Q: The target is D,D-heptose 1,7-bisphosphate phosphatase from Burkholderiaceae: MEHEQRLIILSRDGVINEDRGVIATPDDWVALPDSLKAIARLNRAHFRVVVATNQPGIMQGKLNVFDLNAIHKKMHEEVEAAGGYIEAVFFCPHTPDAGCSCRKPSPTMLQEIADRFEVPLNEVIYVGDTINDMNAAQRAGCQPFLVLTGQGNMTYAKGDVPDAAHVRVNLAAVVKELVGVV

The starting antibody Fv, numbered sequentially along its heavy (H:) and light (L:) chains, is: VH: EVQLVQSGAEVKKPGESLKISCKGSGYTFTDYIIGWVRQMPGKGLEWMGDIHSFTLGTTYSEKFKVQVTISADKSISTAYLQWSSLKASDTAMYYCAREQEEDPEEIVLVFAYWGQGTLVTVSS VL: DIVMTQTPLSLSVTPGQPASISCRSSQSLTTSNGNSFLHWYLQKPGQSPQLLIYKASDRFSGVPDRFSGSGSGTDFTLKISRVEAEDVGVYYCSQIIRNLYTFGQGTKVEIK

Predicted structure:
């Protein structure tokens, strides 16, 4: 039993897979170049990898939980085929106007993940592509990484990104900084 | 040329400490994982654990995790296997090996390069 | 823990004859896309182990084509089509899942 494993939390869309609007079926989910291999490299470097994602399409009726499960089955299978492993997926099904406690930029999902995995929030790395991701990480006290895939270029260009955020071109570049070249 | 050169044979008594080394050359040490494999006399191979040379994070086989310490020194491209108190049952050949990604599309780690082995003999 | 079981543990072969070694795992080593994370090593007498086959069937660089690997799921086979004197040694299957490596017990191949 490994005692000193690190924790990294990834947003799904725009970080792992292409951000193509609504992802409602497995066919809509397409991995970004090198993202699956990057997850495998994190695992080999003793990172536990967890996903945290806003999925407002569920409350909007654009997909249901069975559709989401099928999408995540494909994601898990493709990550495993690349030699990697995602330990858990957390999601919020609510729209921005729902008044829920789970939707990013609320820090709640990140806090719940860190509590469940028994890791101090200031040791947790969070990788996202939106301002909601950066604000959730900042409010939780996680180490924020912004990727320029997905919405990341637009997020960066607006200039509201917290000063503490590390900006990298994609997940593979984040991983290269964290675990080196492999 | 990739080489893994291990420290020389050791003869020790039960209760003594020992640290053996594996020096990598011909490649960028921090790009790879170094694993340790035990082979008791006349027995098969047993994976003991490994170290990620960049992060210095370790994974141990459950059998070995309280018996040995794996470490590395990046500045001299060297991985180590260490006992605080040797037992006669630690008498074995110890190999280091470099894990290597063998497939460009997938992380398929294999032990493609091996050290020459370090024979450790522990007797009263 | 994943258990790797090899059969036979010892094999005596007349030169030029085929040899076959079986490896069984306690869990599937095959992903949904058909990739198998099962590897084969040879340790010749007095030498360090060397990689022969990775991903169940892919020969490592420099390995003669008389060596072939097959299988999926929990059952894997290494075949030597015509055993030569230089093939003497102990053959090991191995796997890695979630950073944990396991070797089989080994199969010793000797020439009659």
């Amino acid at each position: 039993m490994e005692h000193e494993q690190r924790l990294i939390i990834l947003s799904r869309d725009g970080v792992i897979n292409e951000d193509r609007g609504v992802i409602a079926t497995p066919d809509d989910w397409v991995a970004l170049p090198d993202s699956l291999k990057a997850i495998a490299r994190l695992n080999r470097a003793h990172f536990r990898v967890v996903v945290a994602t806003n999925q407002p399409g569920i409350m909007q009726g654009k997909l249901n939980v069975f559709d989401l499960n099928a999408i995540h089955k494909k994601m898990h299978e493709e990550v495993e085929a690349a030699g990697g492993y995602i330990e858990a997926v957390f999601f919020c099904p609510h729209t921005p106007d729902a008044g829920c406690s789970c939707r990013k930029p609320s820090p709640t999902m990140l806090q719940e993940i860190a509590d469940r995995f028994e890791v101090p929030l200031n040791e947790v790395i969070y990788v996202g592509d939106t301002i909601n991701d950066m604000n959730a990480a900042q409010r939780a006290g996680c180490q924020p990484f912004l990727v320029l895939t997905g919405q990341g270029n637009m997020t960066y260009a607006k200039g509201d990104v917290p000063d503490a955020a590390h900006v990298r071109v994609n997940l593979a570049a984040v991983v290269k900084e964290l675990v080196g070249v492999v | 040329e990739v080489q893994l050169v291990q420290s020389g044979a050791e003869v020790k008594k039960p209760g003594e400490s020992l640290k053996i080394s594996c020096k990598g050359s011909g490649y960028t040490f921090t790009d790879y994982i170094i694993g340790w494999v035990r082979q008791m006399p006349g027995k098969g191979l047993e994976w003991m654990g490994d170290i990620h040379s960049f992060t210095l994070g370790t994974t141990y086989s459950e059998k070995f995790k309280v018996q040995v310490t794996i470490s590395a020194d990046k500045s001299i491209s060297t991985a180590y296997l260490q006992w605080s108190s040797l037992k006669a049952s630690d008498t074995a050949m110890y190999y280091c090996a470099r894990e290597q990604e063998e497939d460009p599309e997938e992380i398929v780690l294999v032990f493609a390069y091996w050290g020459q082995g370090t024979l450790v003999t522990v007797s009263s | 823990d994943i258990v790797m079981t090899q059969t036979p543990l010892s094999l005596s072969v007349t030169p030029g004859q085929p040899a076959s070694i079986s490896c069984r795992s306690s869990q599937s080593l095959t992903t949904s896309n058909g990739n198998s994370f099962l590897h084969w090593y040879l340790q010749k007498p007095g030498q360090s182990p060397q990689l022969l086959i990775y991903k169940a069937s892919d020969r490592f660089s420099g390995v003669p084509d008389r060596f072939s690997g097959s299988g999926s799921g929990t059952d894997f086979t290494l075949k030597i089509s015509r055993v030569e004197a230089e093939d003497v040694g102990v053959y090991y299957c191995s796997q890695i899942i979630r950073n944990l490596y396991t070797f089989g017990q080994g199969t010793k191949v000797e020439i009659k």

A: Every structure and every effect on binding here is computed, and none is measured.

Q: The first candidate changes H:Pro104 to Lys and H:Ile107 to Trp in CDR-H3. The proline's backbone hydrogen-bonds to target Lys37, while the isoleucine rests against target Lys37, Ala40 and Arg41 and shares a backbone hydrogen bond with Ala82. Is the pair predicted to enhance affinity, reduce it or be neutral?

A: Predicted affinity falls sharply, and no reliable bound arrangement emerges. Lysine may be repelled by this basic helix, or tryptophan may be too bulky, but their effects cannot be separated.

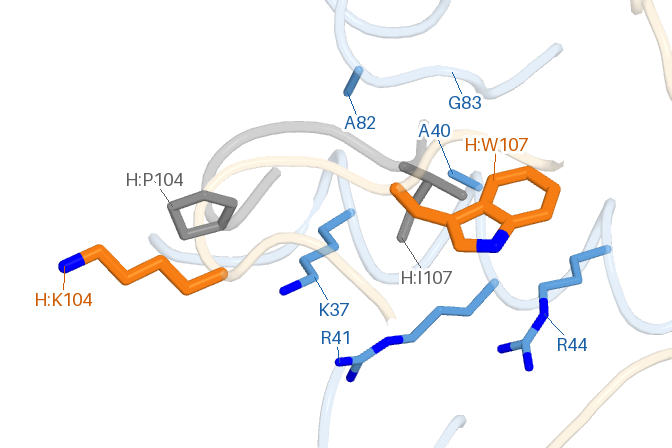
H:Pro104 to Lys and H:Ile107 to Trp, with old side chains gray, new ones orange, and target residues, including Lys37, Arg41 and Ala82, blue. Each close-up shows one of several predicted models, with close polar atoms joined by dashes; only those that persist from model to model count as bonds in the text.

Q: H:Ile33 in CDR-H1 lies against target Arg44. Does H:Ile33 to Leu sacrifice predicted binding strength?

A: No, modelled strength is about the same, and the start remains the running best. Leucine also touches Arg44, so a similarly sized hydrophobic residue seems acceptable, although neighboring contacts rearrange.

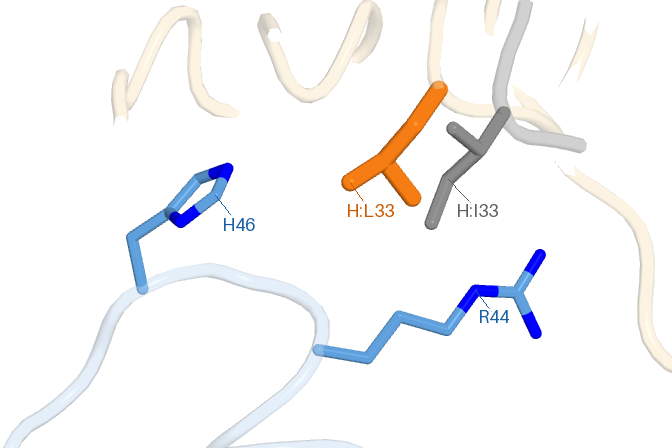
H:Ile33 to Leu beside target Arg44 and His46.

Q: L:Arg98 in CDR-L3 leans on target Tyr85. With L:Arg98 to Gln, would the binder be expected to hold on more firmly?

A: No, far less firmly in the prediction, which cannot place the antibody with confidence. Glutamine may lack the reach or positive charge that this spot needs.

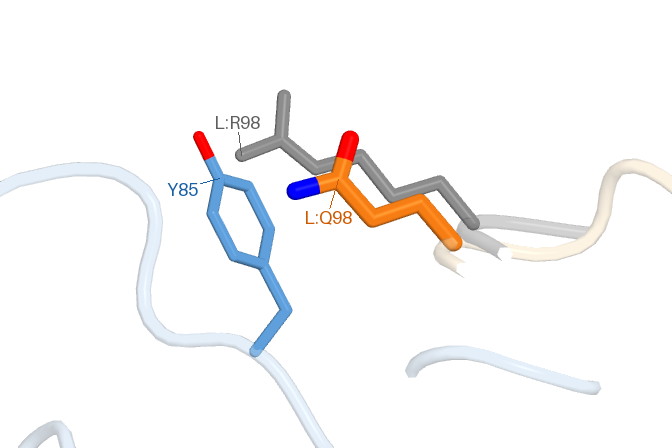
L:Arg98 to Gln beside target Tyr85.

Q: H:Gly57 in CDR-H2 only grazes target His46. Tell me if H:Gly57 to Leu compromises modelled binding.

A: It doesn't; predicted binding strengthens, and this becomes the running best. Leucine nestles against target His3, Glu4, Arg6, His46 and Phe47, and H:Thr58 gains hydrogen bonds to the backbone of target His3. Covering a surface that glycine leaves bare probably outweighs losses elsewhere, including the hold of L:Asn99 on target Arg44.

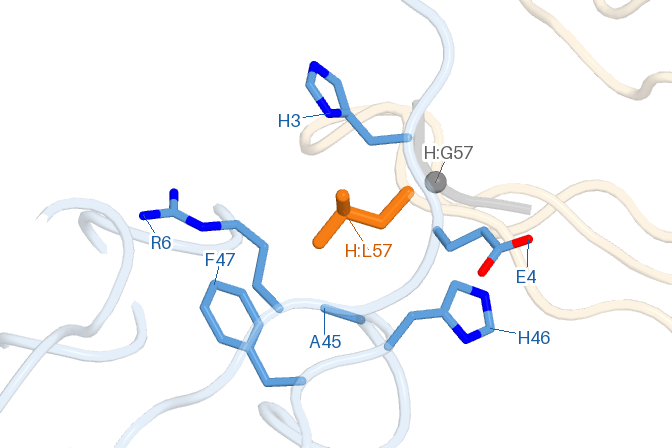
H:Gly57 to Leu among target His3, Glu4, Arg6, His46 and Phe47.

Q: H:Asp50 in CDR-H2 now hydrogen-bonds to target His46. Would H:Asp50 to Lys make the binder better?

A: Probably not; it looks far worse, with no convincing complex predicted. The aspartate pairs with target Arg44 in the starting design, so lysine likely brings two positive charges together.

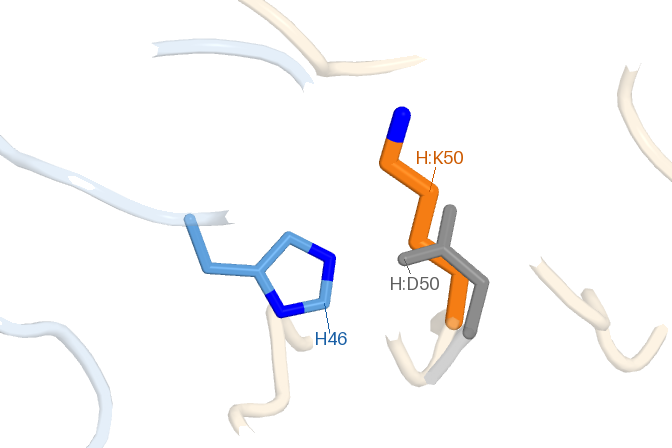
H:Asp50 to Lys beside target His46.

Q: L:Ile96 in CDR-L3 has no consistent contact with the target. How would you classify the predicted effect of L:Ile96 to Ser?

A: It is computed to be strongly affinity-enhancing, and joins H:Leu57 in the running best. Serine makes no lasting contact either. L:Arg98 gains a hydrogen bond to target Tyr85, while a few other contacts disappear. The smaller residue may let the loop settle differently, but the contacts alone do not explain so large a gain.

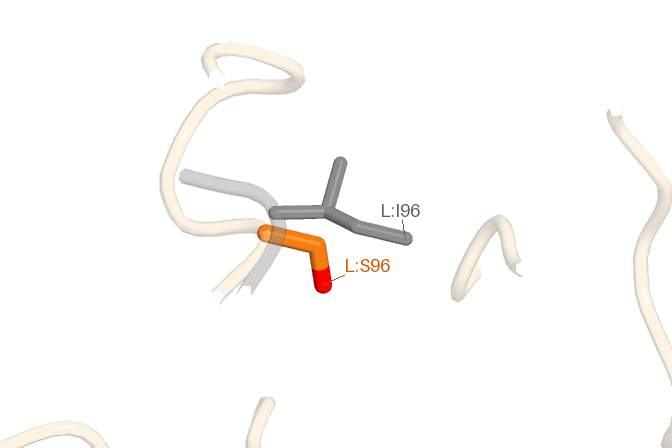
L:Ile96 to Ser, with no target residue close enough to draw.

Q: L:Asn99 in CDR-L3 now just brushes target Asn43 and Arg44. Does L:Asn99 to Leu cost any predicted strength?

A: Yes, computed strength drops, so asparagine stays. Leucine does sit against both residues, and contacts appear elsewhere too. A greasy side chain may simply be a poor partner for these polar groups.

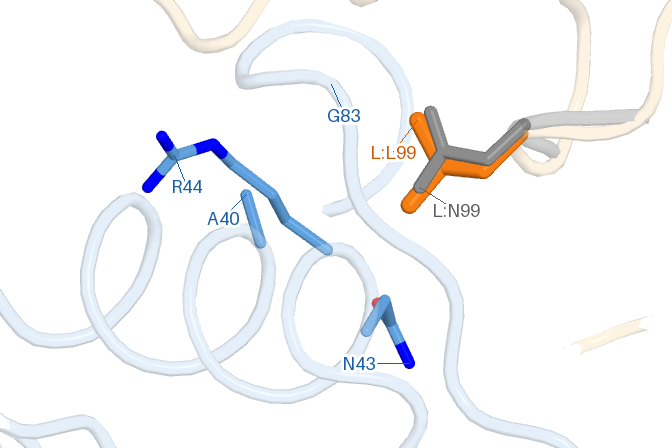
L:Asn99 to Leu near target Ala40, Asn43, Arg44 and Gly83.

Q: H:Glu106 in CDR-H3 hardly reaches target Ala81 and Ala82, and L:Ile97 in CDR-L3 has no regular target partner. With H:Glu106 to Met and L:Ile97 to Arg, would the modelled grip be firmer?

A: Yes, it is predicted to be firmer, and both mutations enter the running best. Methionine rests on target Ala82, and the new arginine takes over a salt bridge to target Glu80 from L:Arg98. Salt bridges from CDR-H3 also rearrange. A nonpolar residue facing alanine and a positive one facing glutamate both make sense, but neither can be credited alone.

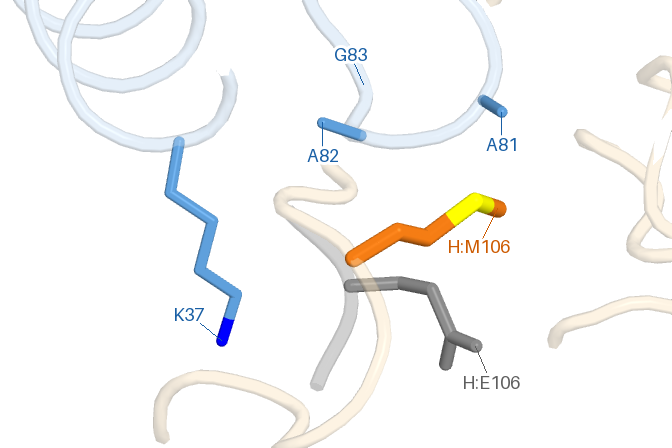
H:Glu106 to Met near target Lys37, Ala81, Ala82 and Gly83.

Q: H:Thr59 in CDR-H2 hydrogen-bonds to target Gln5 and His46 and lies against the latter. Tell me whether H:Thr59 to Asn harms predicted binding.

A: No, modelled binding is intact, though the running best keeps threonine. Asparagine still touches His46 but loses both hydrogen bonds. A new one from H:Thr58 to the backbone of target His3 may compensate.

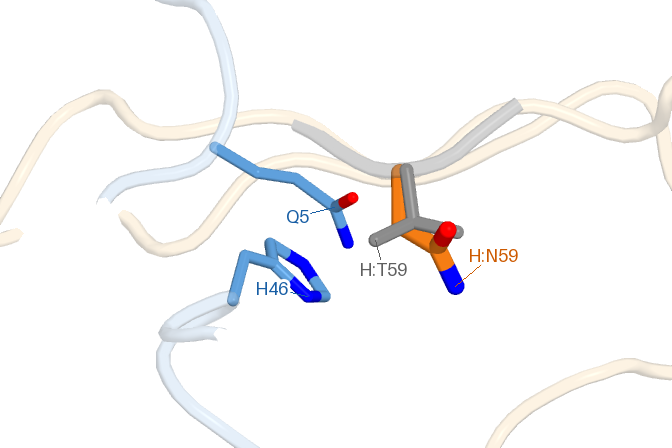
H:Thr59 to Asn beside target Gln5 and His46.

Q: H:Ile33 touches target Arg44, while H:Thr55 in CDR-H2 touches target Val179 and hydrogen-bonds to the backbone of Ala45. Would H:Ile33 to Trp with H:Thr55 to Arg improve the binder?

A: Probably not; the prediction is far worse, and the pair is left behind. The antibody shifts on the target, with tryptophan still against Arg44. The new arginine hydrogen-bonds to the backbone of target Leu178 but sits close to target Arg6. Charge repulsion, tryptophan's bulk or both could be responsible.

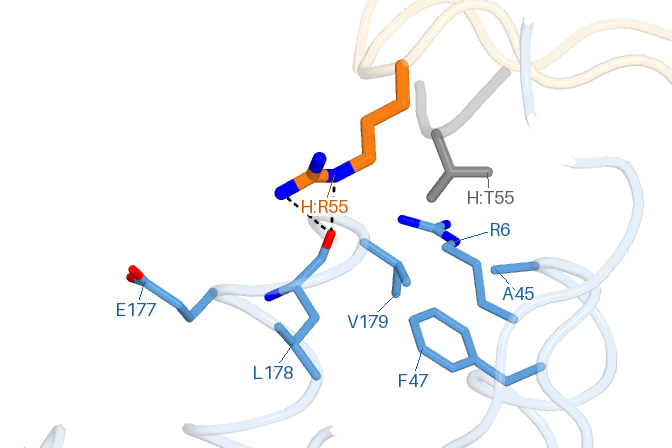
H:Thr55 to Arg near target Arg6, Ala45, Leu178 and Val179.

Q: H:Thr58 in CDR-H2 forms a backbone-to-backbone hydrogen bond with target Glu4. Is H:Thr58 to Ser expected to raise affinity, lower it or be neutral?

A: It is predicted to be neutral, so the running best stands. Serine makes the same kind of bond with target His3 instead. Because the contact runs through the backbone, threonine's methyl group probably matters little.

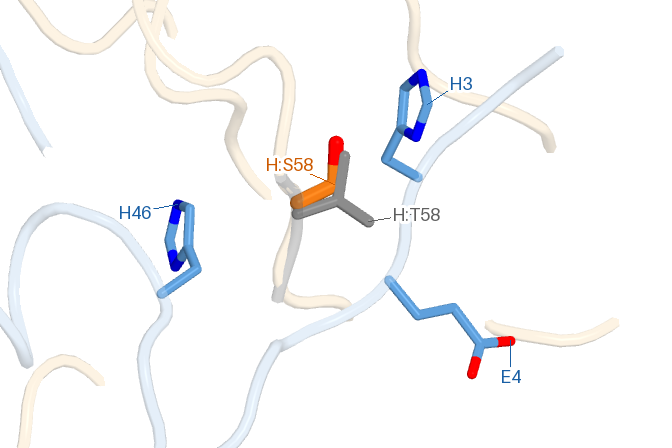
H:Thr58 to Ser near target His3, Glu4 and His46.

Q: L:Arg97 forms a salt bridge with target Glu80. Does L:Arg97 to Lys give up modelled strength?

A: No, predicted strength is preserved, though with no clear gain arginine stays. Lysine keeps the bridge, suggesting that positive charge matters more here than exact shape.

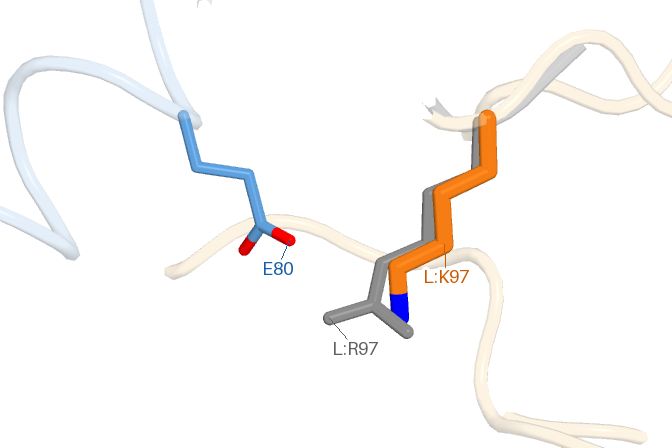
L:Arg97 to Lys beside target Glu80.

Q: H:His52 in CDR-H2 hydrogen-bonds to target Arg44 and fits against Arg44, Ala45 and Val179. Would H:His52 to Gln give a firmer predicted hold?

A: No, the computed hold is weaker, and histidine is kept. Glutamine retains only the Ala45 contact, and H:Thr55 loses its hydrogen bond to that residue's backbone. The ring probably fills this site and supports the loop better than a flexible amide does.

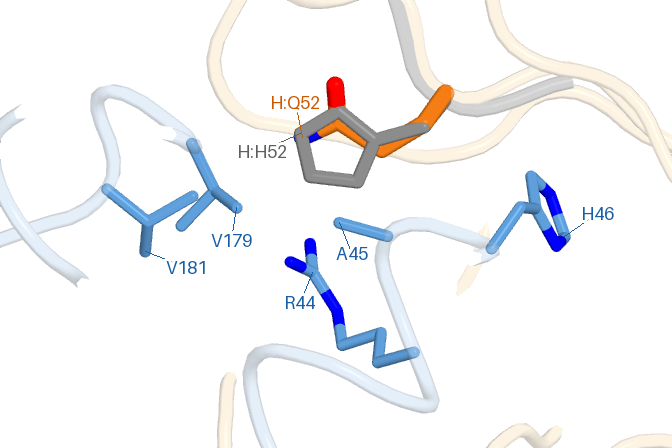
H:His52 to Gln near target Arg44, Ala45 and Val179.

Q: H:Leu57 covers target Arg6, His46 and Phe47, and H:Glu99 in CDR-H3 lies against target Arg44 in a salt bridge. Tell me if H:Leu57 to Arg with H:Glu99 to Trp compromises computed binding.

A: Yes, predicted binding suffers badly, and neither mutation is kept. No dependable binding position emerges. The pair removes an acidic partner of Arg44 and may put positive charge beside Arg6, and either could explain the loss.

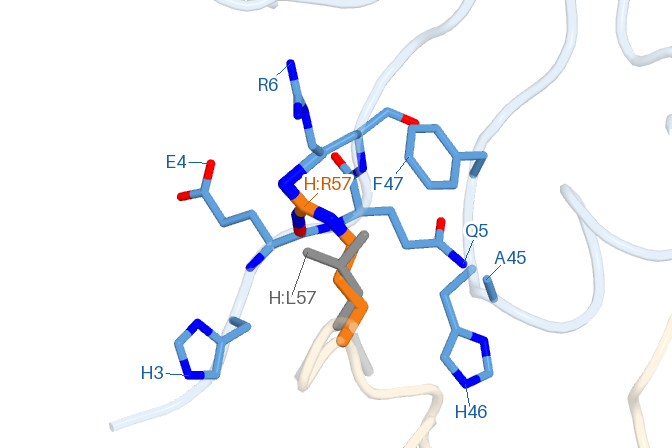
H:Leu57 to Arg near target Arg6, His46 and Phe47.

Q: H:Met106 touches target Ala82. H:Ile107 shares a backbone hydrogen bond with that alanine and contacts target Ala40, Arg41 and Arg44. Would H:Met106 to Glu with H:Ile107 to Val make a better binder?

A: Probably not; it looks worse in the prediction, and the running best is unchanged. Glutamate only skims target Ala81 and Ala82, while valine keeps isoleucine's contacts. H:Glu101 takes over salt bridges to target Arg41 and Arg44 from H:Glu102 and H:Glu99. Reduced nonpolar surface may be the cause, but neither mutation is isolated.

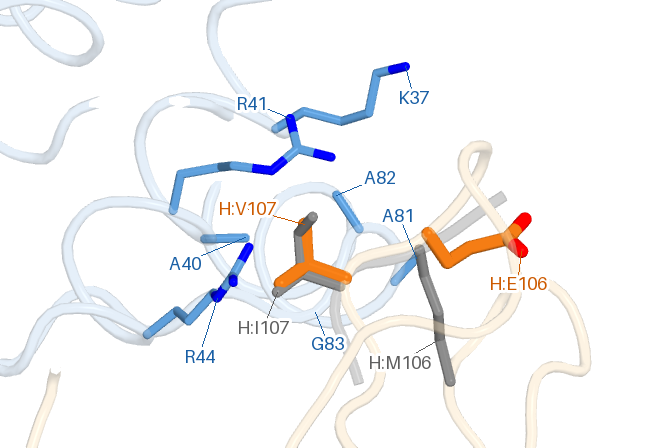
H:Met106 to Glu and H:Ile107 to Val near target Ala40, Arg41, Arg44 and Ala82.

Q: Which candidate is best overall?

A: The one combining H:Gly57 to Leu, H:Glu106 to Met, L:Ile96 to Ser and L:Ile97 to Arg. It is predicted to bind far better than the start, with a confidently modelled interface. Its sequence is: VH: EVQLVQSGAEVKKPGESLKISCKGSGYTFTDYIIGWVRQMPGKGLEWMGDIHSFTLLTTYSEKFKVQVTISADKSISTAYLQWSSLKASDTAMYYCAREQEEDPEMIVLVFAYWGQGTLVTVSS VL: DIVMTQTPLSLSVTPGQPASISCRSSQSLTTSNGNSFLHWYLQKPGQSPQLLIYKASDRFSGVPDRFSGSGSGTDFTLKISRVEAEDVGVYYCSQSRRNLYTFGQGTKVEIK

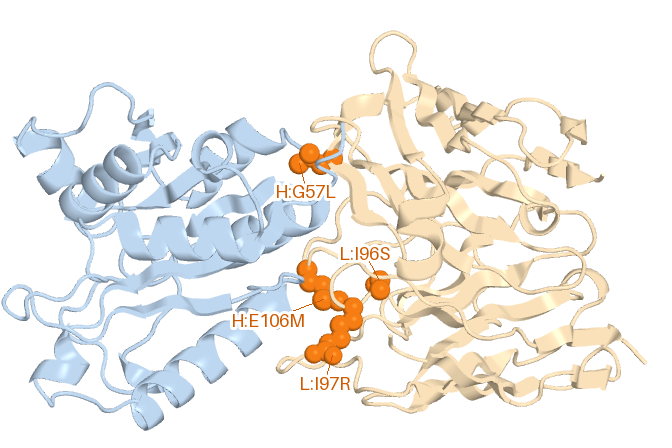
The final complex, with the target pale blue, the binder pale orange and the side chains that differ from the start as orange spheres.

Q: What does this target want from a binder?

A: Along the target helix bearing Lys37, Arg41 and Arg44, the predictions favor acidic partners, H:Glu99 and H:Glu102, alongside medium-sized hydrophobic residues at H:33 and H:107. Around target Ala45, His46 and Phe47, they favor aspartate at H:50, the histidine ring at H:52 and leucine at H:57. Near target Glu80 and Tyr85, they favor arginine or lysine at L:97 and arginine at L:98, with a small serine at L:96 just outside the contact surface. Methionine at H:106 appears to suit target Ala82, though the evidence comes only from paired mutations.

Conservative swaps at H:33, H:58 and H:59 make little predicted difference. The predictions disfavor lysine at H:50, glutamine at H:52 or L:98, and leucine at L:99 despite its added contacts. They also strongly disfavor each candidate that combines a new heavy-chain positive charge with a tryptophan facing the basic helix.